The target is a tetratricopeptide repeat protein from Hyphomicrobiales.

Target sequence: MSAFSKTARTLAVLASLTWAGMAAAQTVEVAPGVQVTKKTYSAPINEQPFYGFAEKTPELRATDERFVSALTQAAGTRQRAFEETTLRGWRAIGSGNIAEAAQRFNQAFLLAPEQSGVYHGFAAVVQVRFNDPAFAEELFKIARKQPNPSKNLNADYGRFLLIAKRPGDAQPVLEQAVIDAPNFGDAWSNLAFARIQNGDRAGACTAADEAAKRNPSVNASRDRSPHRAW

Starting nanobody, numbered sequentially along its chain: QGQLVESGGGLVQPGGSLRLSCADAGSSLAYFRMAWYRQAPGKERELVARINFDGSTPYADFVKGRFTISRDNAKSTLYLQMNSLKPEDTAMYYCARLSVFSGSFRIYWGQGTRVTVSA

The predicted pose of the binder on its target:
Amino acid sequence: MSAFSKTARTLAVLASLTWAGMAAAQTVEVAPGVQVTKKTYSAPINEQPFYGFAEKTPELRATDERFVSALTQAAGTRQRAFEETTLRGWRAIGSGNIAEAAQRFNQAFLLAPEQSGVYHGFAAVVQVRFNDPAFAEELFKIARKQPNPSKNLNADYGRFLLIAKRPGDAQPVLEQAVIDAPNFGDAWSNLAFARIQNGDRAGACTAADEAAKRNPSVNASRDRSPHRAW
Amino acid sequence: QGQLVESGGGLVQPGGSLRLSCADAGSSLAYFRMAWYRQAPGKERELVARINFDGSTPYADFVKGRFTISRDNAKSTLYLQMNSLKPEDTAMYYCARLSVFSGSFRIYWGQGTRVTVSA
């Protein structure tokens, strides 16, 4: 075996491994100017983000159009249908029915694929049902760039960052969260925790006092141990 | 679907032990604060133990080291190991999911499991 032959085969093997590693992720345009990584899971297509990127038959597309029209008519406007549909998604998350939440956020995607609430909802589903923090964060970041973000988006994203043990990244997000939703005591409590973890005890006390004004029983439980996670 | 299902309750003598379990089908427990509450007849429901995202586990003062909350995220199961049981521990015990998504703090309750501590 010649030295050149070994070098050429070594380069070919490295190139093959490099290509295999670089060919892992594919992106899909899910709305004008919105690219997402094509992530699919072992679940029914309507119970994962973007209907699992499944190609729909003309019959399924016609069914979607009829469904969207019915929701729009029942709500009065497409925007109200979107708001009601996303609200149902969040109610389903609260009750622990994450499969239903995915279905509601898929319907929201049909109604308004450009709106922040689609990506915010999918980020929660991916986080809770599929335990895929990398894709959940991608979706949170998209949600922060899209129109009509919920006032609660940054509270959810900041909490995600705390769970990921990234208090340095979480603090500026949670500072915006309490501006966006000043009456949400949990956002103030999480800001207090982030500030403790980042060495700002005075700022943490200020945030904890604000949290106490919003929900004394929840904050009393947390304030008895201000150095504890929330 | 999406229900918290408690098990492991029963009748036990003072000083005995029980292990309560709570299964959560269809979701990962890692992204919720989870808790055990109890309600004795004629009393308000009270926190027994909580497990936070960072793994910390605050306990009610009456526990005094006798109970241990834990979870197995791979099995989506929450546990309460109860040792040195006293008649005062007689209550319905509830698993709870504490959700904070989308600006809403919500407590989702299981149906409960009965613990009776009696001679």

All structures and effects on binding described here are a prediction model's estimates, presumably reasonable but not measured.

The first design carries P58->N in the binder's CDR2 and ranks lower than the starting nanobody. P58 has no consistent contact with the target, and the N58 variant cannot be placed with confidence, so contacts do not explain the loss. The starting sequence remains the template, the best design so far.

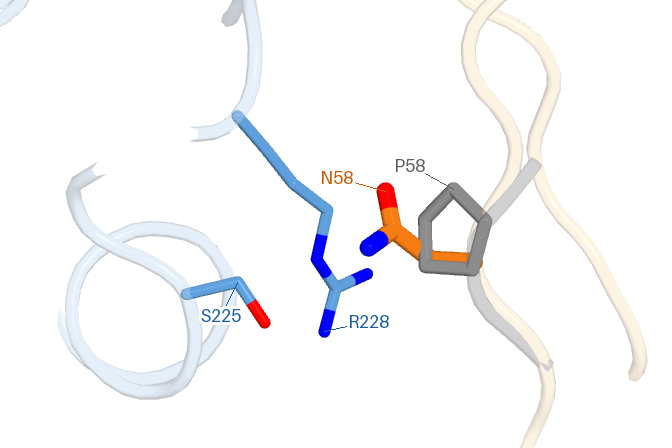
P58->N laid onto the template's pose, with the old side chain gray, the new one orange and target S225 and R228 blue. Throughout, dashed lines are the polar contacts of just the one model drawn; the description keeps to bonds found in a majority of the models.

With S104->G in CDR3, the nanobody is a poorer predicted binder. S104 only grazes target F184, and the variant has no reliable pose. Glycine may make the loop too flexible here, though contacts cannot confirm this. Serine stays.

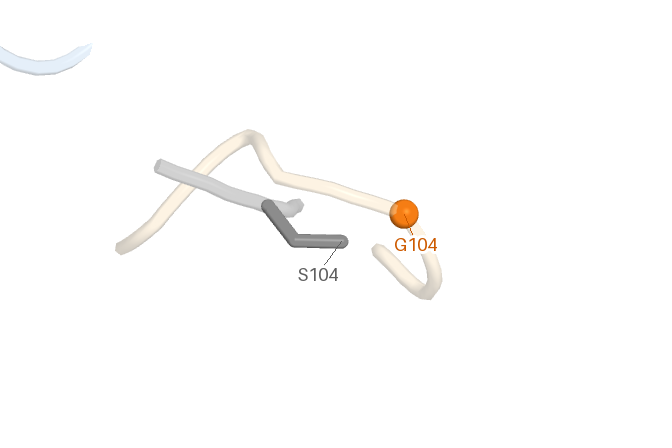
S104->G laid onto the template's pose, with no target residue near enough to draw.

The CDR3 mutation S102->G is predicted to stabilize the complex greatly. Serine rests against target W90 while its backbone hydrogen-bonds to target N152 and D156; glycine keeps only the backbone bonds. The pose shifts, with binder R106 meeting target G94 and binder R97 losing its hydrogen bond to the backbone of target S95. Removing the side chain probably lets the loop settle into a tight space. This design becomes the template.

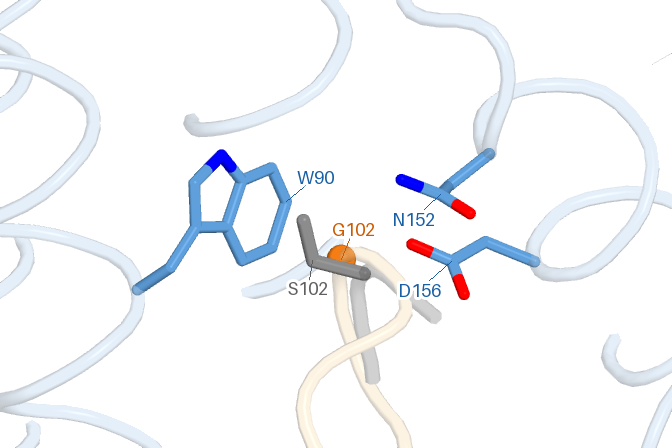
S102->G with target W90, N152 and D156.

F105->R, also in CDR3, gives a better predicted binder. Phenylalanine lies against target V218, whereas arginine forms a salt bridge with target D186, hydrogen-bonds to N215 and leans on W230. Binder L98 also gains contact with that tryptophan. A long, positively charged side chain appears to suit this mix of acidic, polar and aromatic groups, and the mutation is carried forward.

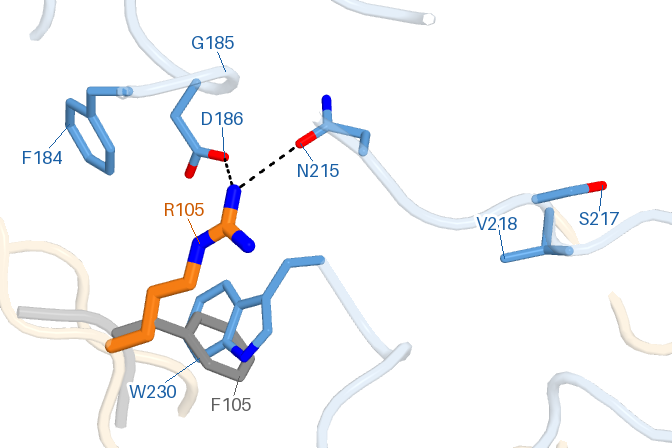
F105->R with target residues including D186, N215, V218 and W230.

A design with Y31->L in CDR1 is expected to be a weaker binder. Leucine preserves the packing against target Q127, V128 and I163, but loses tyrosine's contact and hydrogen bond with target N131. Some packing is gained elsewhere, while backbone hydrogen bonds from binder S28 to target V128 and from binder G102 to target N152 disappear. These polar losses may outweigh the gains, and the template keeps Y31.

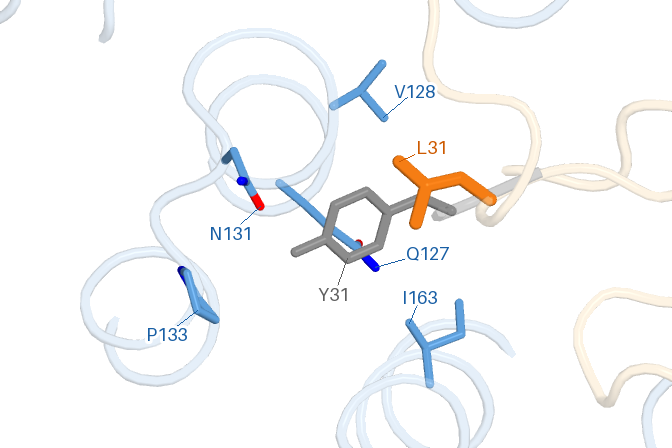
Y31->L with target Q127, V128, N131, P133 and I163.

R106->T in CDR3 leaves the ranking about the same. Threonine removes a positive charge from beside target R91, maintains contact with target G94 and adds a hydrogen bond to its backbone. The exchange looks chemically favorable, and the contacts do not show why it brings no clear gain. R106 is retained.

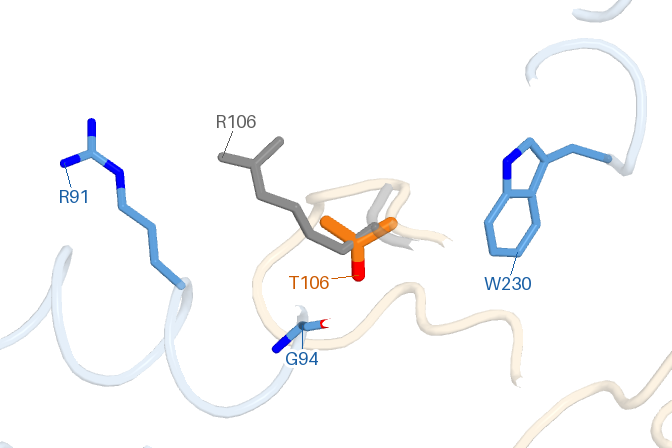
R106->T with target R91, G94 and W230.

The design carrying D54->F in CDR2 is superior by the score. Aspartate touches only target F193, while phenylalanine extends across target L162, I163, N190 and F193. This largely hydrophobic patch presumably accepts an aromatic ring more readily than a carboxylate, which is costly to strip of water. F54 joins G102 and R105 in the template.

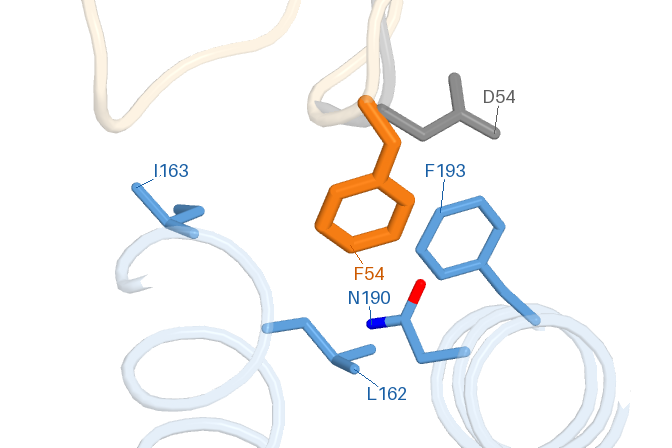
D54->F with target L162, I163, N190 and F193.

At the base of CDR3, R97->N is predicted to destabilize the complex. Arginine just brushes target G96, and asparagine makes no lasting contact. Binder S27 also loses its packing against target V128, so the arginine may act indirectly by supporting the loops. It stays in place.

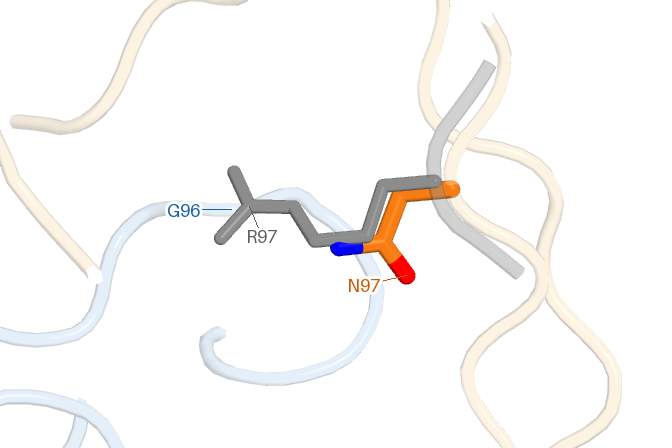
R97->N with target G96.

G103->E in CDR3 yields a far poorer predicted binder. Glycine lies lightly against target N152, D156 and F184; glutamate instead contacts target W90 and hydrogen-bonds to S150 in a shifted pose. Although binder R97 and Y108 gain contacts, binder S27 parts from target V128, and binder Y37 and R50 lose their hold on target A229. Making room for glutamate seems to cost more than it returns, and the template is unchanged.

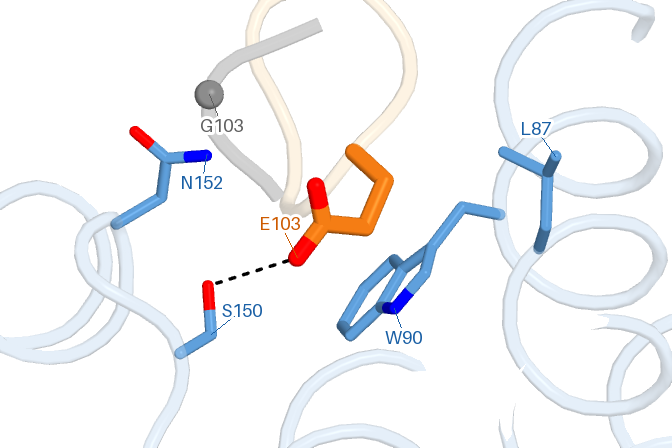
G103->E with the old binder laid onto the new pose, showing target L87, W90, S150 and N152.

With G102->A in CDR3, the design ranks far lower. Alanine presses against target N152 and F184, and its backbone keeps the hydrogen bond to target D156 but not the one to N152. The pose moves, creating some new packing but again separating binder S27 from target V128 and binder Y37 and R50 from target A229. Even a methyl group appears too large here, so glycine stays.

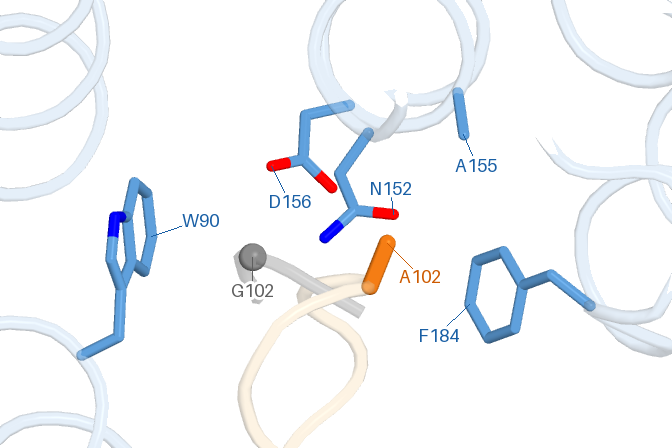
G102->A with target W90, N152, A155, D156 and F184.

The CDR1 mutation S28->F is essentially neutral by the score. The backbone hydrogen bond with target V128 persists, and the ring adds packing against target R129, F130 and N131. This position may contribute mainly through its backbone, since the added contacts bring no evident benefit. The template keeps serine.

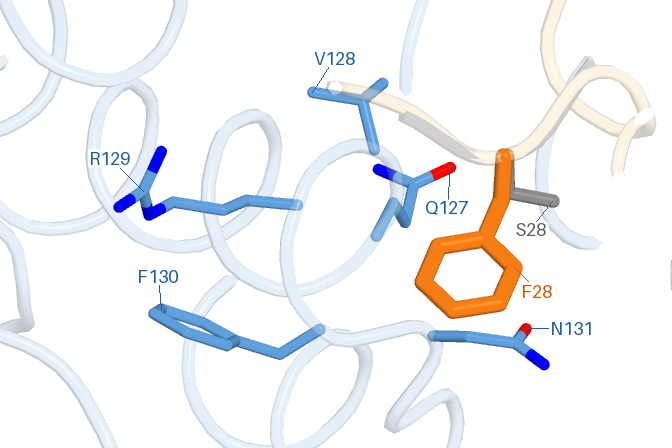
S28->F with target Q127, V128, R129, F130 and N131.

G102->S, which restores the starting residue in CDR3, is expected to give a much weaker binder. A hydrogen bond to target N152 replaces glycine's backbone bonds to N152 and D156, and the pose shifts. Binder L47 and Y108 find new contacts, but binder S27 and S28 disengage from target V128, as does binder Y37 from target A229. The preference for glycine thus holds with F54 and R105 present, and G102 remains.

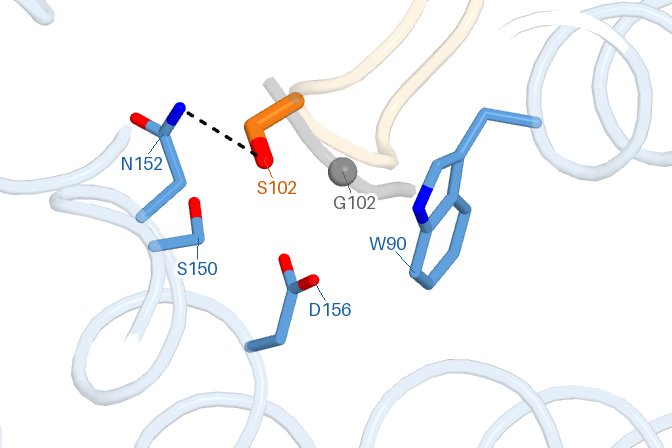
G102->S with target W90, S150, N152 and D156.

Y31->F in CDR1 makes the design inferior by the score. Phenylalanine sits against target Q127, V128 and I163 as tyrosine does, but lacks the hydroxyl for a hydrogen bond to target N131. Leucine loses the same bond, which suggests that it accounts for tyrosine's advantage. Y31 is kept.

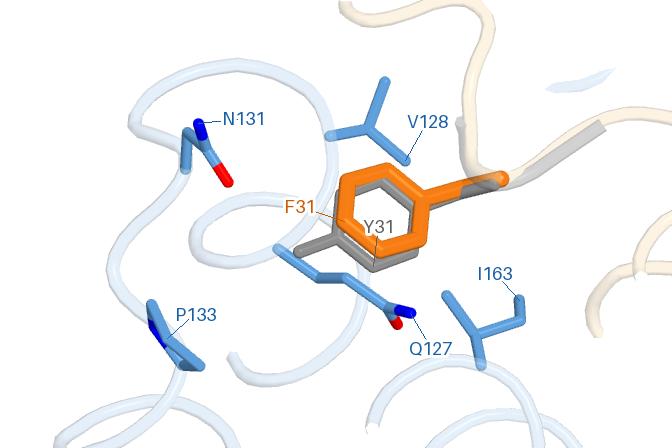
Y31->F with target Q127, V128, N131, P133 and I163.

In CDR3, G102->W is predicted to destabilize the complex severely. Tryptophan retains the backbone bonds to target N152 and D156, lies against W90 and S150, and hydrogen-bonds to the latter. However, binder S27, F101 and R106 lose contact with target V128, Q127 and G94, respectively. As with alanine and serine, a side chain here seems to disturb the wider fit, and the mutation is dropped.

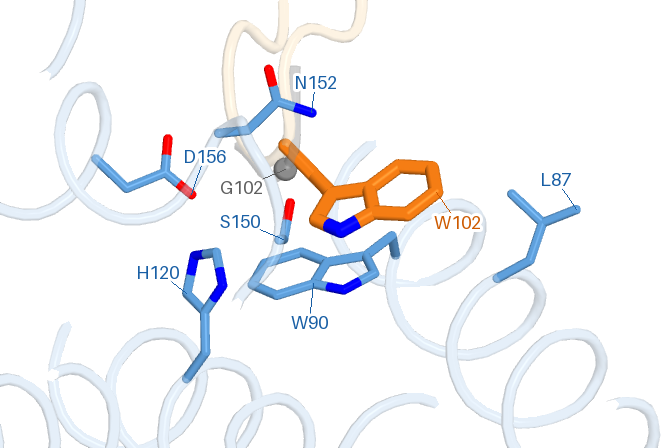
G102->W with target residues including W90, S150, N152 and D156.

The design with S99->I in CDR3 ranks far lower than the template. Serine skims target I93, G94 and W230, whereas isoleucine packs against I93 and G94. Binder V100 trades its packing on target R159 for a backbone hydrogen bond, and the salt bridge between binder R33 and target D186 is lost. The branched side chain may push its neighbors out of position, and serine is retained.

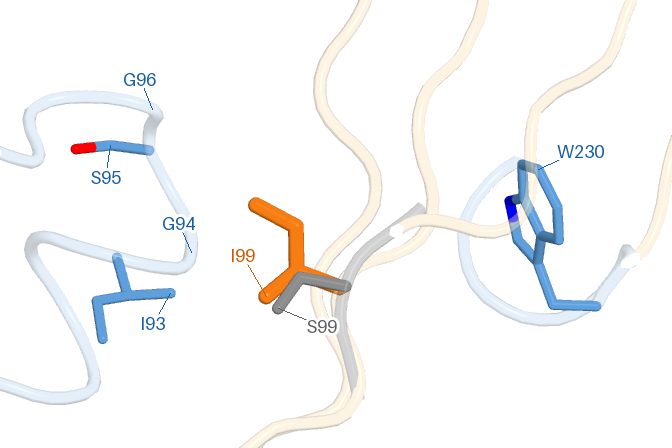
S99->I with target I93, G94, S95, G96 and W230.

The best design overall combines S102->G, F105->R and D54->F. It is a far better predicted binder than the starting nanobody, and its interface is modelled with confidence.

Final sequence: QGQLVESGGGLVQPGGSLRLSCADAGSSLAYFRMAWYRQAPGKERELVARINFFGSTPYADFVKGRFTISRDNAKSTLYLQMNSLKPEDTAMYYCARLSVFGGSRRIYWGQGTRVTVSA

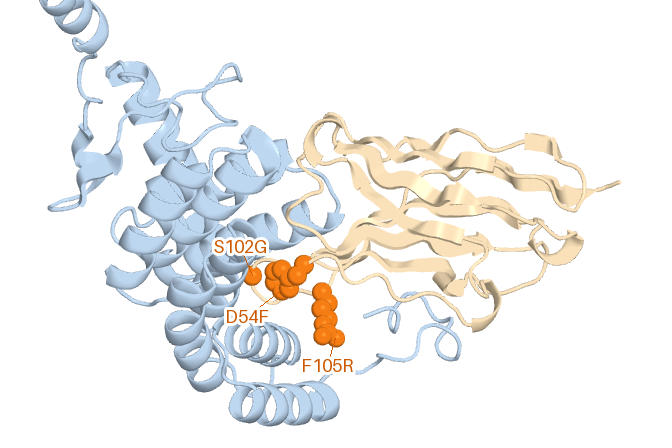
The whole final complex, with the target pale blue, the binder pale orange and the side chains that differ from the start as orange spheres.

Against this target, the predictions favor a CDR3 with a compact tip. Binder position 102 is best as glycine, offering its backbone to target N152 and D156, while the adjacent F101, never varied, covers target W90, I93, A124, Q127 and V128. They also favor arginine at binder position 105 for target D186, N215 and W230, a hydrophobic ring at 54 for the target patch around L162, I163 and F193, and tyrosine at 31, with its hydroxyl directed at target N131.

The changes to avoid most are a side chain at binder position 102, glutamate at 103 and isoleucine at 99, each of which fares far worse despite making contacts of its own. Binder P58, R97 and S104 are preferred to the replacements tried, although they have little direct contact with the target. Phenylalanine at binder position 28 and threonine at 106 are tolerated, with no predicted gain.